# Side-chain replacements in a minibinder against a Nautilia DUF493 protein

A leucine at the very end of the chain marked the binding site on the target, a DUF493 domain-containing protein from Nautilia sp. The binder was a helical miniprotein of 82 residues. All structures and binding effects described here, however plausible, were computed rather than measured.

Target sequence: MEKNQEAKINYPCEWEFCVFGKDKEKLHDAIKECLPNHFDHKHSKSHKSFHSQKAKVIVNSEEERNELYKKLQEHPEVKFIL

Starting binder: SNEDEILEKLLKIIRQVVRVVIFSDPEIKNEITDAIEKFKDADDAKELAEELIEIFEKYAKQSKEYKKAAKKLKKLLKELDQ

In the starting model, binder helix 2 lay across the target's strands, touching the terminal Leu82 as well as Cys18, Phe20, Phe50 and Phe80. Helix 1 shared the last two and reached Glu62, Arg65 and Tyr69 on a target helix. Each design was made from the baseline, meaning the best binder up to that point.

## Design 1: Lys29Phe

Lys29Phe gave a binder predicted to be far looser than the starting baseline. The lysine, in helix 2, had rested against target Leu82 and hydrogen-bonded to the backbone of target Glu16. The variant could not be placed reliably. A phenyl ring cannot donate that bond, and its bulk may also have fitted poorly. The replacement was dropped.

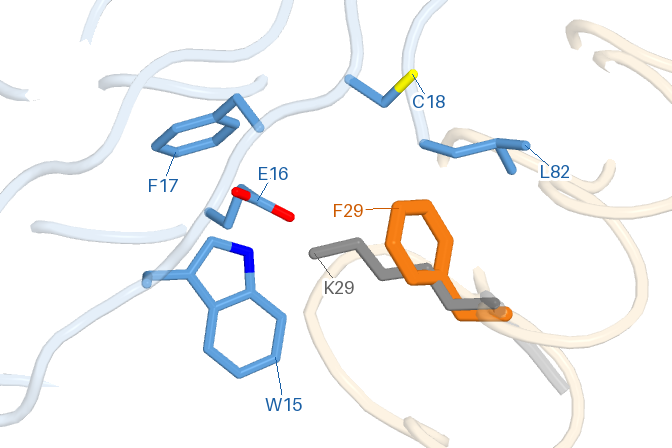
Lys29Phe laid onto the earlier pose near target Trp15, Glu16 and Leu82, with the old side chain gray, the new one orange and target residues blue. Only one of the repeated predictions is pictured each time, with dashes for its possible hydrogen bonds; the text follows the consensus of the predictions, so the two can differ.

## Design 2: Ile14Thr/Phe23Asp/Lys40Pro

The complex bearing Ile14Thr/Phe23Asp/Lys40Pro was predicted to be far tighter, and this design became the baseline. In helix 1, Phe23 had leaned on target Glu62, whereas Asp23 formed a salt bridge with target Arg65 despite the like charge of Glu62 nearby. Thr14 kept the contact with target Phe80. Loop residue Pro40 traded a backbone hydrogen bond to target His47 for packing against His47 and Phe50. The salt bridge was a plausible contributor, although this comparison did not separate the three replacements.

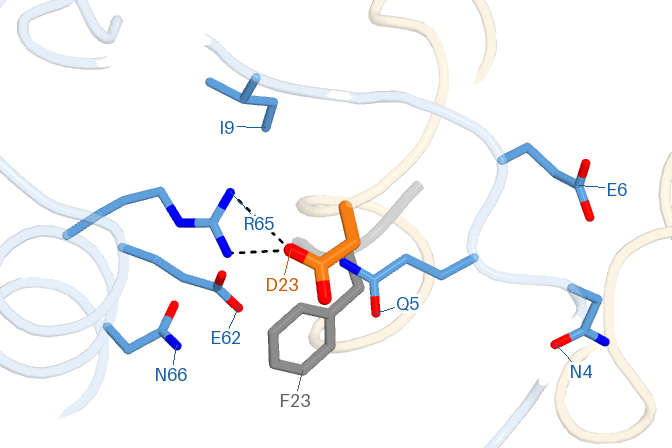
Phe23Asp with target Glu62, Arg65 and Asn66.

## Design 3: Lys64Leu

Lys64Leu amounted to a large loss for predicted binding and was discarded. The lysine sat in helix 4 without any lasting target contact, yet the variant had no dependable binding mode. The contacts did not explain this result.

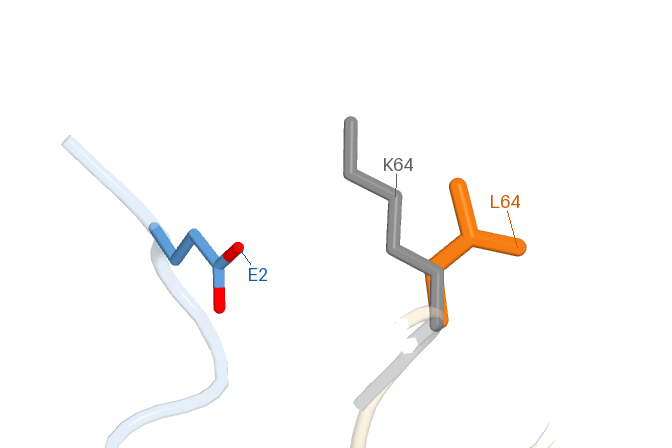
Lys64Leu laid onto the earlier pose, with target Glu2.

## Design 4: Thr14Tyr/Ile22Asn/Lys29Arg

Against the baseline, Thr14Tyr/Ile22Asn/Lys29Arg lost heavily on predicted affinity and was not kept. Thr14 had touched target Phe80, Ile22 had nestled against target Trp15, Arg65 and Tyr69, and Lys29 had bonded to the target backbone at Glu16. No trustworthy complex emerged. Crowding by tyrosine, a polar amide among aromatic rings or the broader tip of arginine could each have been responsible.

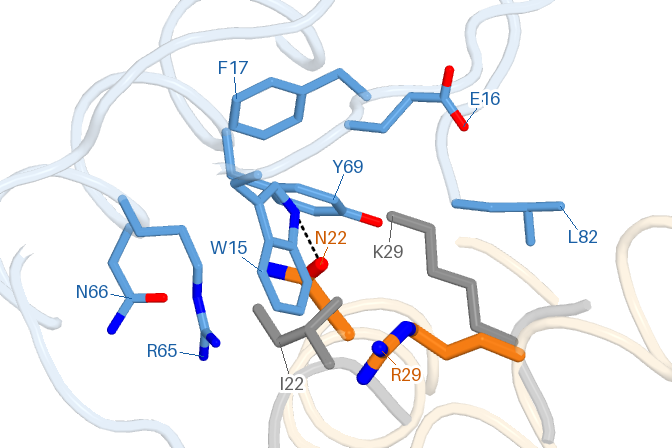
Ile22Asn and Lys29Arg with target Trp15, Glu16, Arg65, Tyr69 and Leu82.

## Design 5: Ile22Gly/Thr33Ile/Ile36Leu

Introducing Ile22Gly/Thr33Ile/Ile36Leu sharply decreased the computed affinity, so the baseline stood. Glycine, having no side chain, kept none of the steady contacts of Ile22. In helix 2, Ile33 added target Leu82 to its Cys18 contact, while Leu36 stayed on target Phe20 but left Phe80 for Leu82. The binder shifted, and its Thr14 and Val18 also came off Phe80. Helix 1 appeared to have lost its footing, though no single replacement could be blamed.

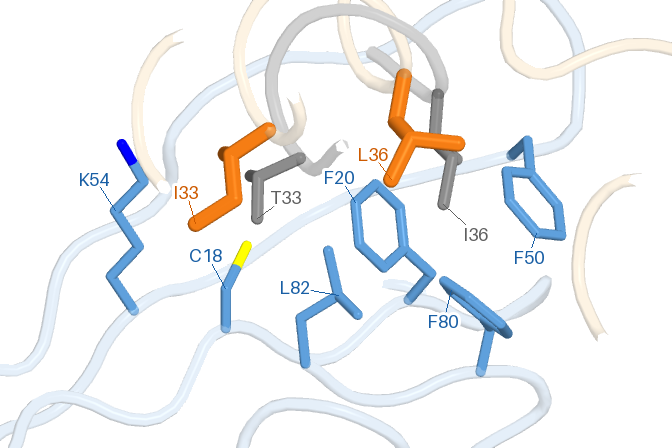
Ile36Leu and Thr33Ile with target Cys18, Phe20, Phe80 and Leu82.

## Design 6: Ser63Ala

Ser63Ala yielded a binder expected to be much looser than the baseline, and it was set aside. This loop serine had no persistent contact with the target, and the variant's position was uncertain. Serine hydroxyls often stabilize turns, so an effect on the binder's own fold was conceivable, but the interface offered no explanation.

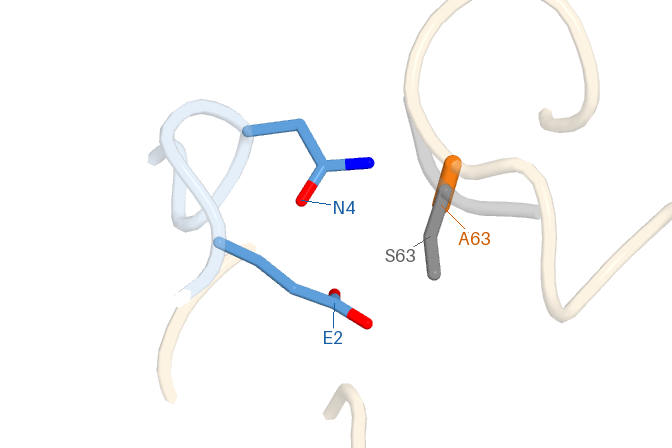
Ser63Ala laid onto the earlier pose, with target Glu2 and Asn4.

## Design 7: Ile22Tyr

The complex bearing Ile22Tyr was modelled as about as tight as the baseline, which was retained. The tyrosine preserved packing against target Trp15, Arg65 and Tyr69 and extended to Phe17 and Leu82. However, the backbone hydrogen bond to Arg65 disappeared, and binder Val18 moved from target Phe80 to Tyr69. This part of the target seemed to have room for a ring, with gains and losses roughly cancelling.

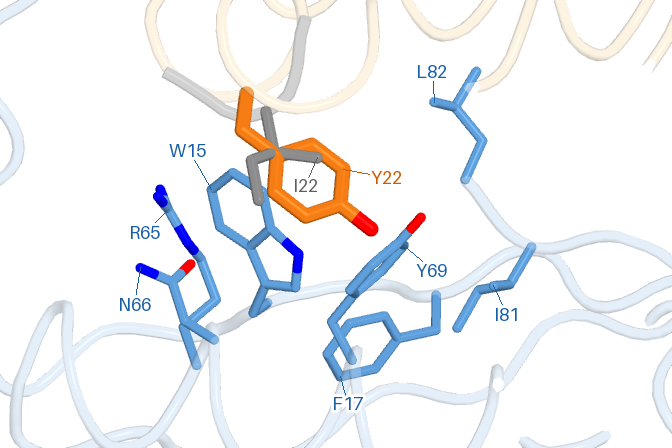
Ile22Tyr with target Trp15, Phe17, Arg65, Tyr69 and Leu82.

## Design 8: Pro40Ile

Pro40Ile was a gain for predicted binding and entered the baseline. The proline had lain against target His47 and Phe50. Isoleucine kept both contacts, reached target Phe20 and recovered the backbone hydrogen bond to His47 that the original lysine had made. Its branched hydrocarbon side chain probably covered the aromatic patch more fully, and release from the proline ring may have helped the loop settle.

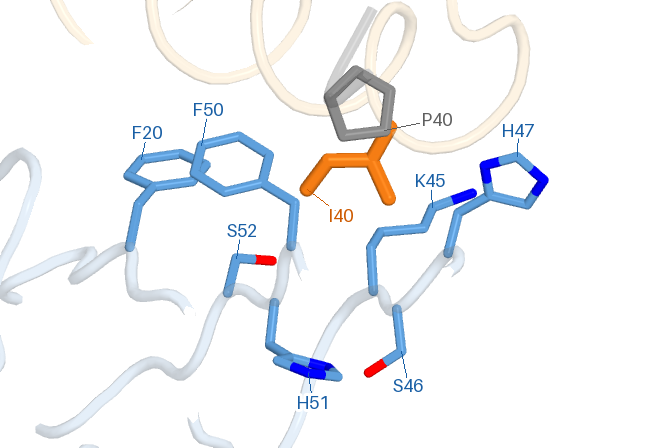
Pro40Ile with target Phe20, His47 and Phe50.

## Design 9: Asp4Asn

Against the baseline, Asp4Asn roughly tied on predicted affinity and was not carried forward. Near the start of helix 1, the aspartate had only grazed target Ser49 in the baseline, and asparagine made no regular contact. The charge at this edge of the interface appeared to matter little.

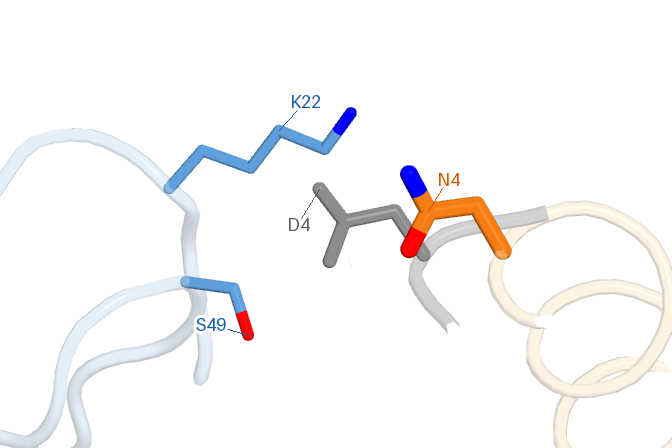
Asp4Asn with target Lys22 and Ser49.

## Design 10: Lys29Ala

Introducing Lys29Ala decreased the expected affinity, and lysine was retained. Alanine still touched target Leu82, as binder Thr33 now did too, but the hydrogen bond to the backbone of target Glu16 was gone. Together with Lys29Phe, this suggested that nonpolar contact could not substitute for a long side chain ending in a hydrogen-bond donor.

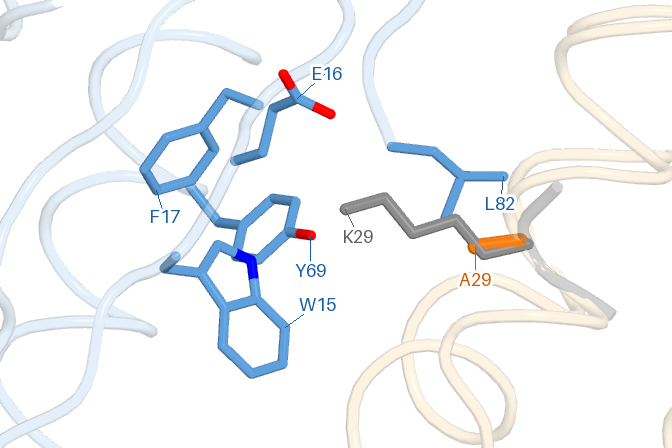
Lys29Ala with target Trp15, Glu16 and Leu82.

## Design 11: Ile32Asn

Ile32Asn produced a binder computed to be far looser than the baseline and was rejected. The helix 2 isoleucine had sat against target Leu82, whereas asparagine hydrogen-bonded to the backbone of target Ile81. The binder moved, separating its Val18 from target Phe80 and its Val21 from Leu82, and breaking the backbone bond from its Ile22 to target Arg65. The new polar bond apparently could not repay the disturbed hydrophobic packing.

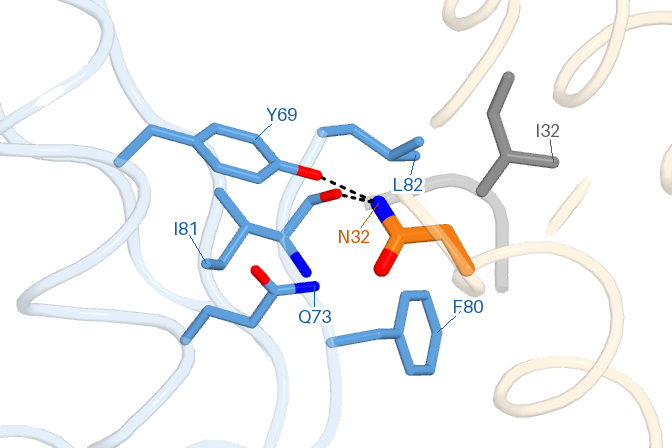
Ile32Asn with target Phe80, Ile81 and Leu82, the old binder laid onto the new pose.

## Design 12: Thr14Ile/Ile22Gly/Asp23Met

The complex bearing Thr14Ile/Ile22Gly/Asp23Met was predicted to be much looser, leaving the baseline unchanged. Ile14 still met target Phe80, but Gly22 gave up target Tyr69 and scarcely reached Arg65. Met23 lost the salt bridge and only brushed target Trp15 and Leu82. In the shifted pose, binder Glu8 paired with target Lys79. The losses at positions 22 and 23 were the likeliest cause, although their shares could not be separated.

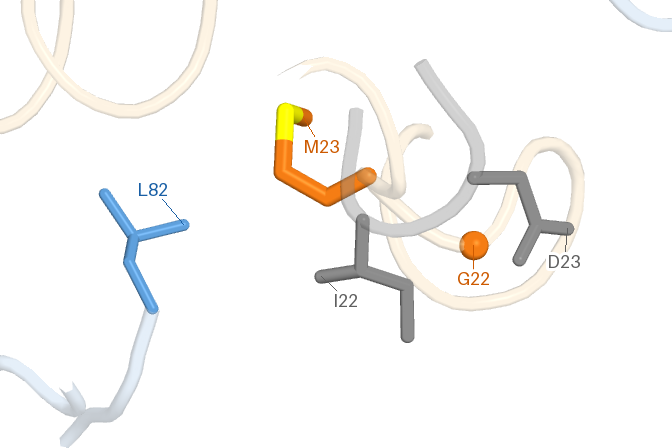
Ile22Gly and Asp23Met with target Leu82, the old binder laid onto the new pose.

## Design 13: Arg15Phe/Lys29Ser/Ile36Phe

Arg15Phe/Lys29Ser/Ile36Phe represented a large loss for modelled binding and was not adopted. Arg15, in helix 1, and Lys29 had bonded to the target backbone at Lys79 and Glu16, respectively, and Ile36 had rested on target Phe20 and Phe80. The variant found no convincing placement. Phe15 lacked a side-chain donor, Ser29 was probably too short and Phe36 may have crowded the target's rings, but none was tested alone.

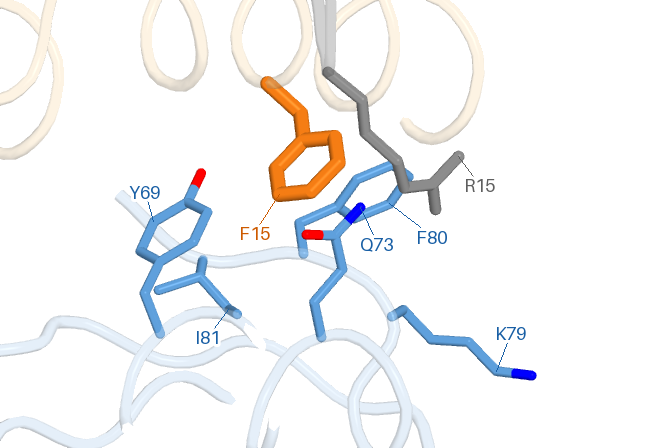
Arg15Phe with target Gln73, Lys79 and Phe80.

## Design 14: Asp43Glu

Asp43Glu came out about level with the baseline on computed affinity, and aspartate stayed. Either acid at this loop position formed a salt bridge with target Lys48, although glutamate gave up a contact with target His47. The flexible lysine presumably accommodated both side-chain lengths.

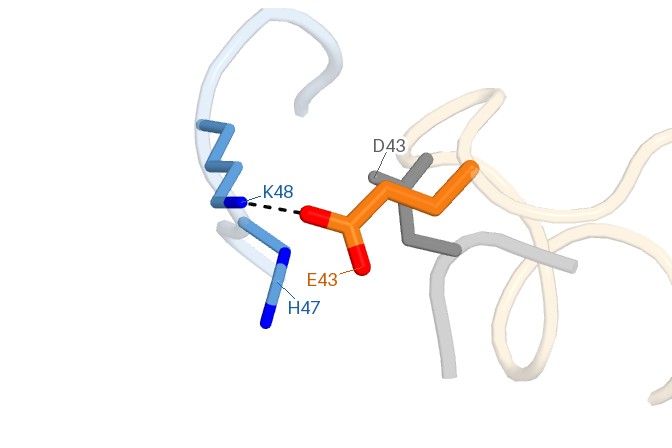
Asp43Glu with target His47 and Lys48.

## Design 15: Asp25Ser

Introducing Asp25Ser increased the predicted affinity and set a new baseline. The aspartate, in the loop after helix 1, had made no stable target contact, while serine lightly touched target Glu6. Elsewhere, binder Lys38 gained a backbone hydrogen bond to target His47, and binder Asp41 a salt bridge with target Lys48. Binder Leu11 and Val18 lost contact with target Phe50 and Phe80, respectively. Removing a negative charge near Glu6 may have eased repulsion, but so faint a contact left the cause uncertain.

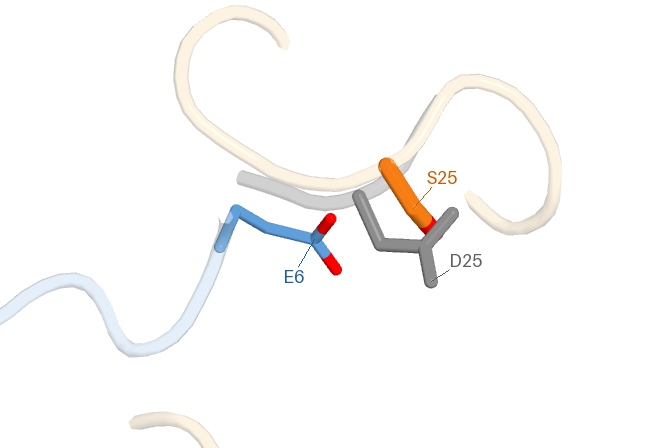
Asp25Ser with target Glu6.

## Design 16: Thr14Leu/Ile40Thr/Glu65Asn

Thr14Leu/Ile40Thr/Glu65Asn gave a binder modelled as far looser than the baseline and was dropped. Leu14 remained on target Phe80, and binder position 65, in helix 4, had no steady target contact in either form. Thr40 lost the packing against target Phe20 and Phe50 and only skimmed His47, while binder Ile22 let go of target Arg65. The smaller, more polar residue at position 40 was the natural suspect, although Lys64Leu had shown that helix 4 replacements could also be costly.

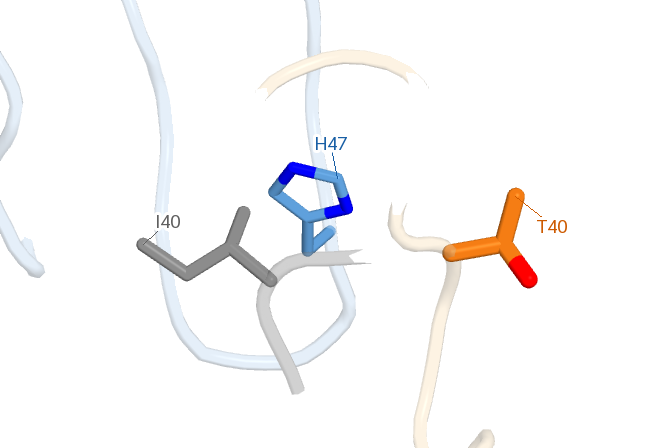
Ile40Thr with target His47, the old binder laid onto the new pose.

## Design 17: Asp23His

The complex bearing Asp23His was expected to be far looser than the baseline, so aspartate was kept. Histidine hydrogen-bonded to target Glu62 and removed the pairing of like charges, but forfeited the salt bridge with target Arg65. This single replacement suggested that the bridge outweighed any repulsion from Glu62, consistent with the designs carrying phenylalanine or methionine here.

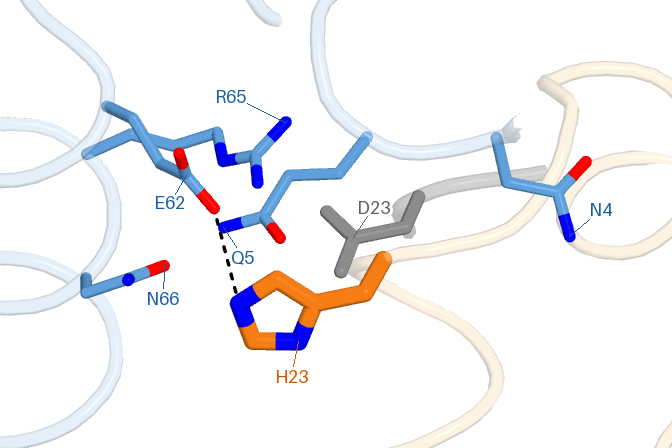
Asp23His with target Glu62, Arg65 and Asn66.

## The resulting binder and the target's preferences

Design 15 was the best overall and was predicted to bind far more tightly than the starting binder, from which it differed by Ile14Thr/Phe23Asp/Asp25Ser/Lys40Ile.

Final binder: SNEDEILEKLLKITRQVVRVVIDSSPEIKNEITDAIEKFIDADDAKELAEELIEIFEKYAKQSKEYKKAAKKLKKLLKELDQ

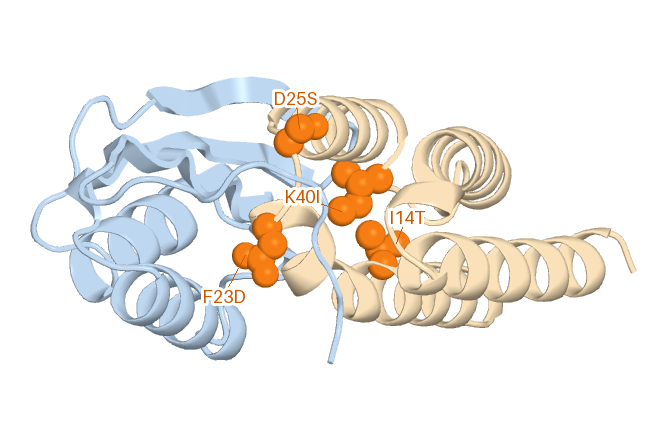
The final complex, with the target pale blue, the binder pale orange and side chains that differ from the start as orange spheres.

The predictions favored branched hydrophobic side chains over the target's nonpolar surface: binder Ile32 on target Leu82, Ile36 on Phe20 and Phe80, and Ile40 on Phe20 and Phe50. Binder position 22 accepted isoleucine or tyrosine against target Trp15, Arg65 and Tyr69. Replacements at positions 14, 15, 33 and 36 were never made alone, so their preferences remained less certain.

Around this core, the predictions favored binder Lys29 bonded to the target backbone at Glu16, binder Asp23 paired with target Arg65, and serine over aspartate at binder position 25. Acidic binder loop residues complemented target Lys48. Binder Glu37 hydrogen-bonded to target Ser44 and Ser52 but was never varied.

The predictions disfavored losing the donor at binder position 29, the acid at 23 or the hydrophobic side chain at 32. Designs with glycine or asparagine at 22, or threonine at 40, also fared poorly, though always alongside other replacements. Ser63Ala and Lys64Leu were strongly disfavored too, so a lack of target contact did not make a binder position safe to change.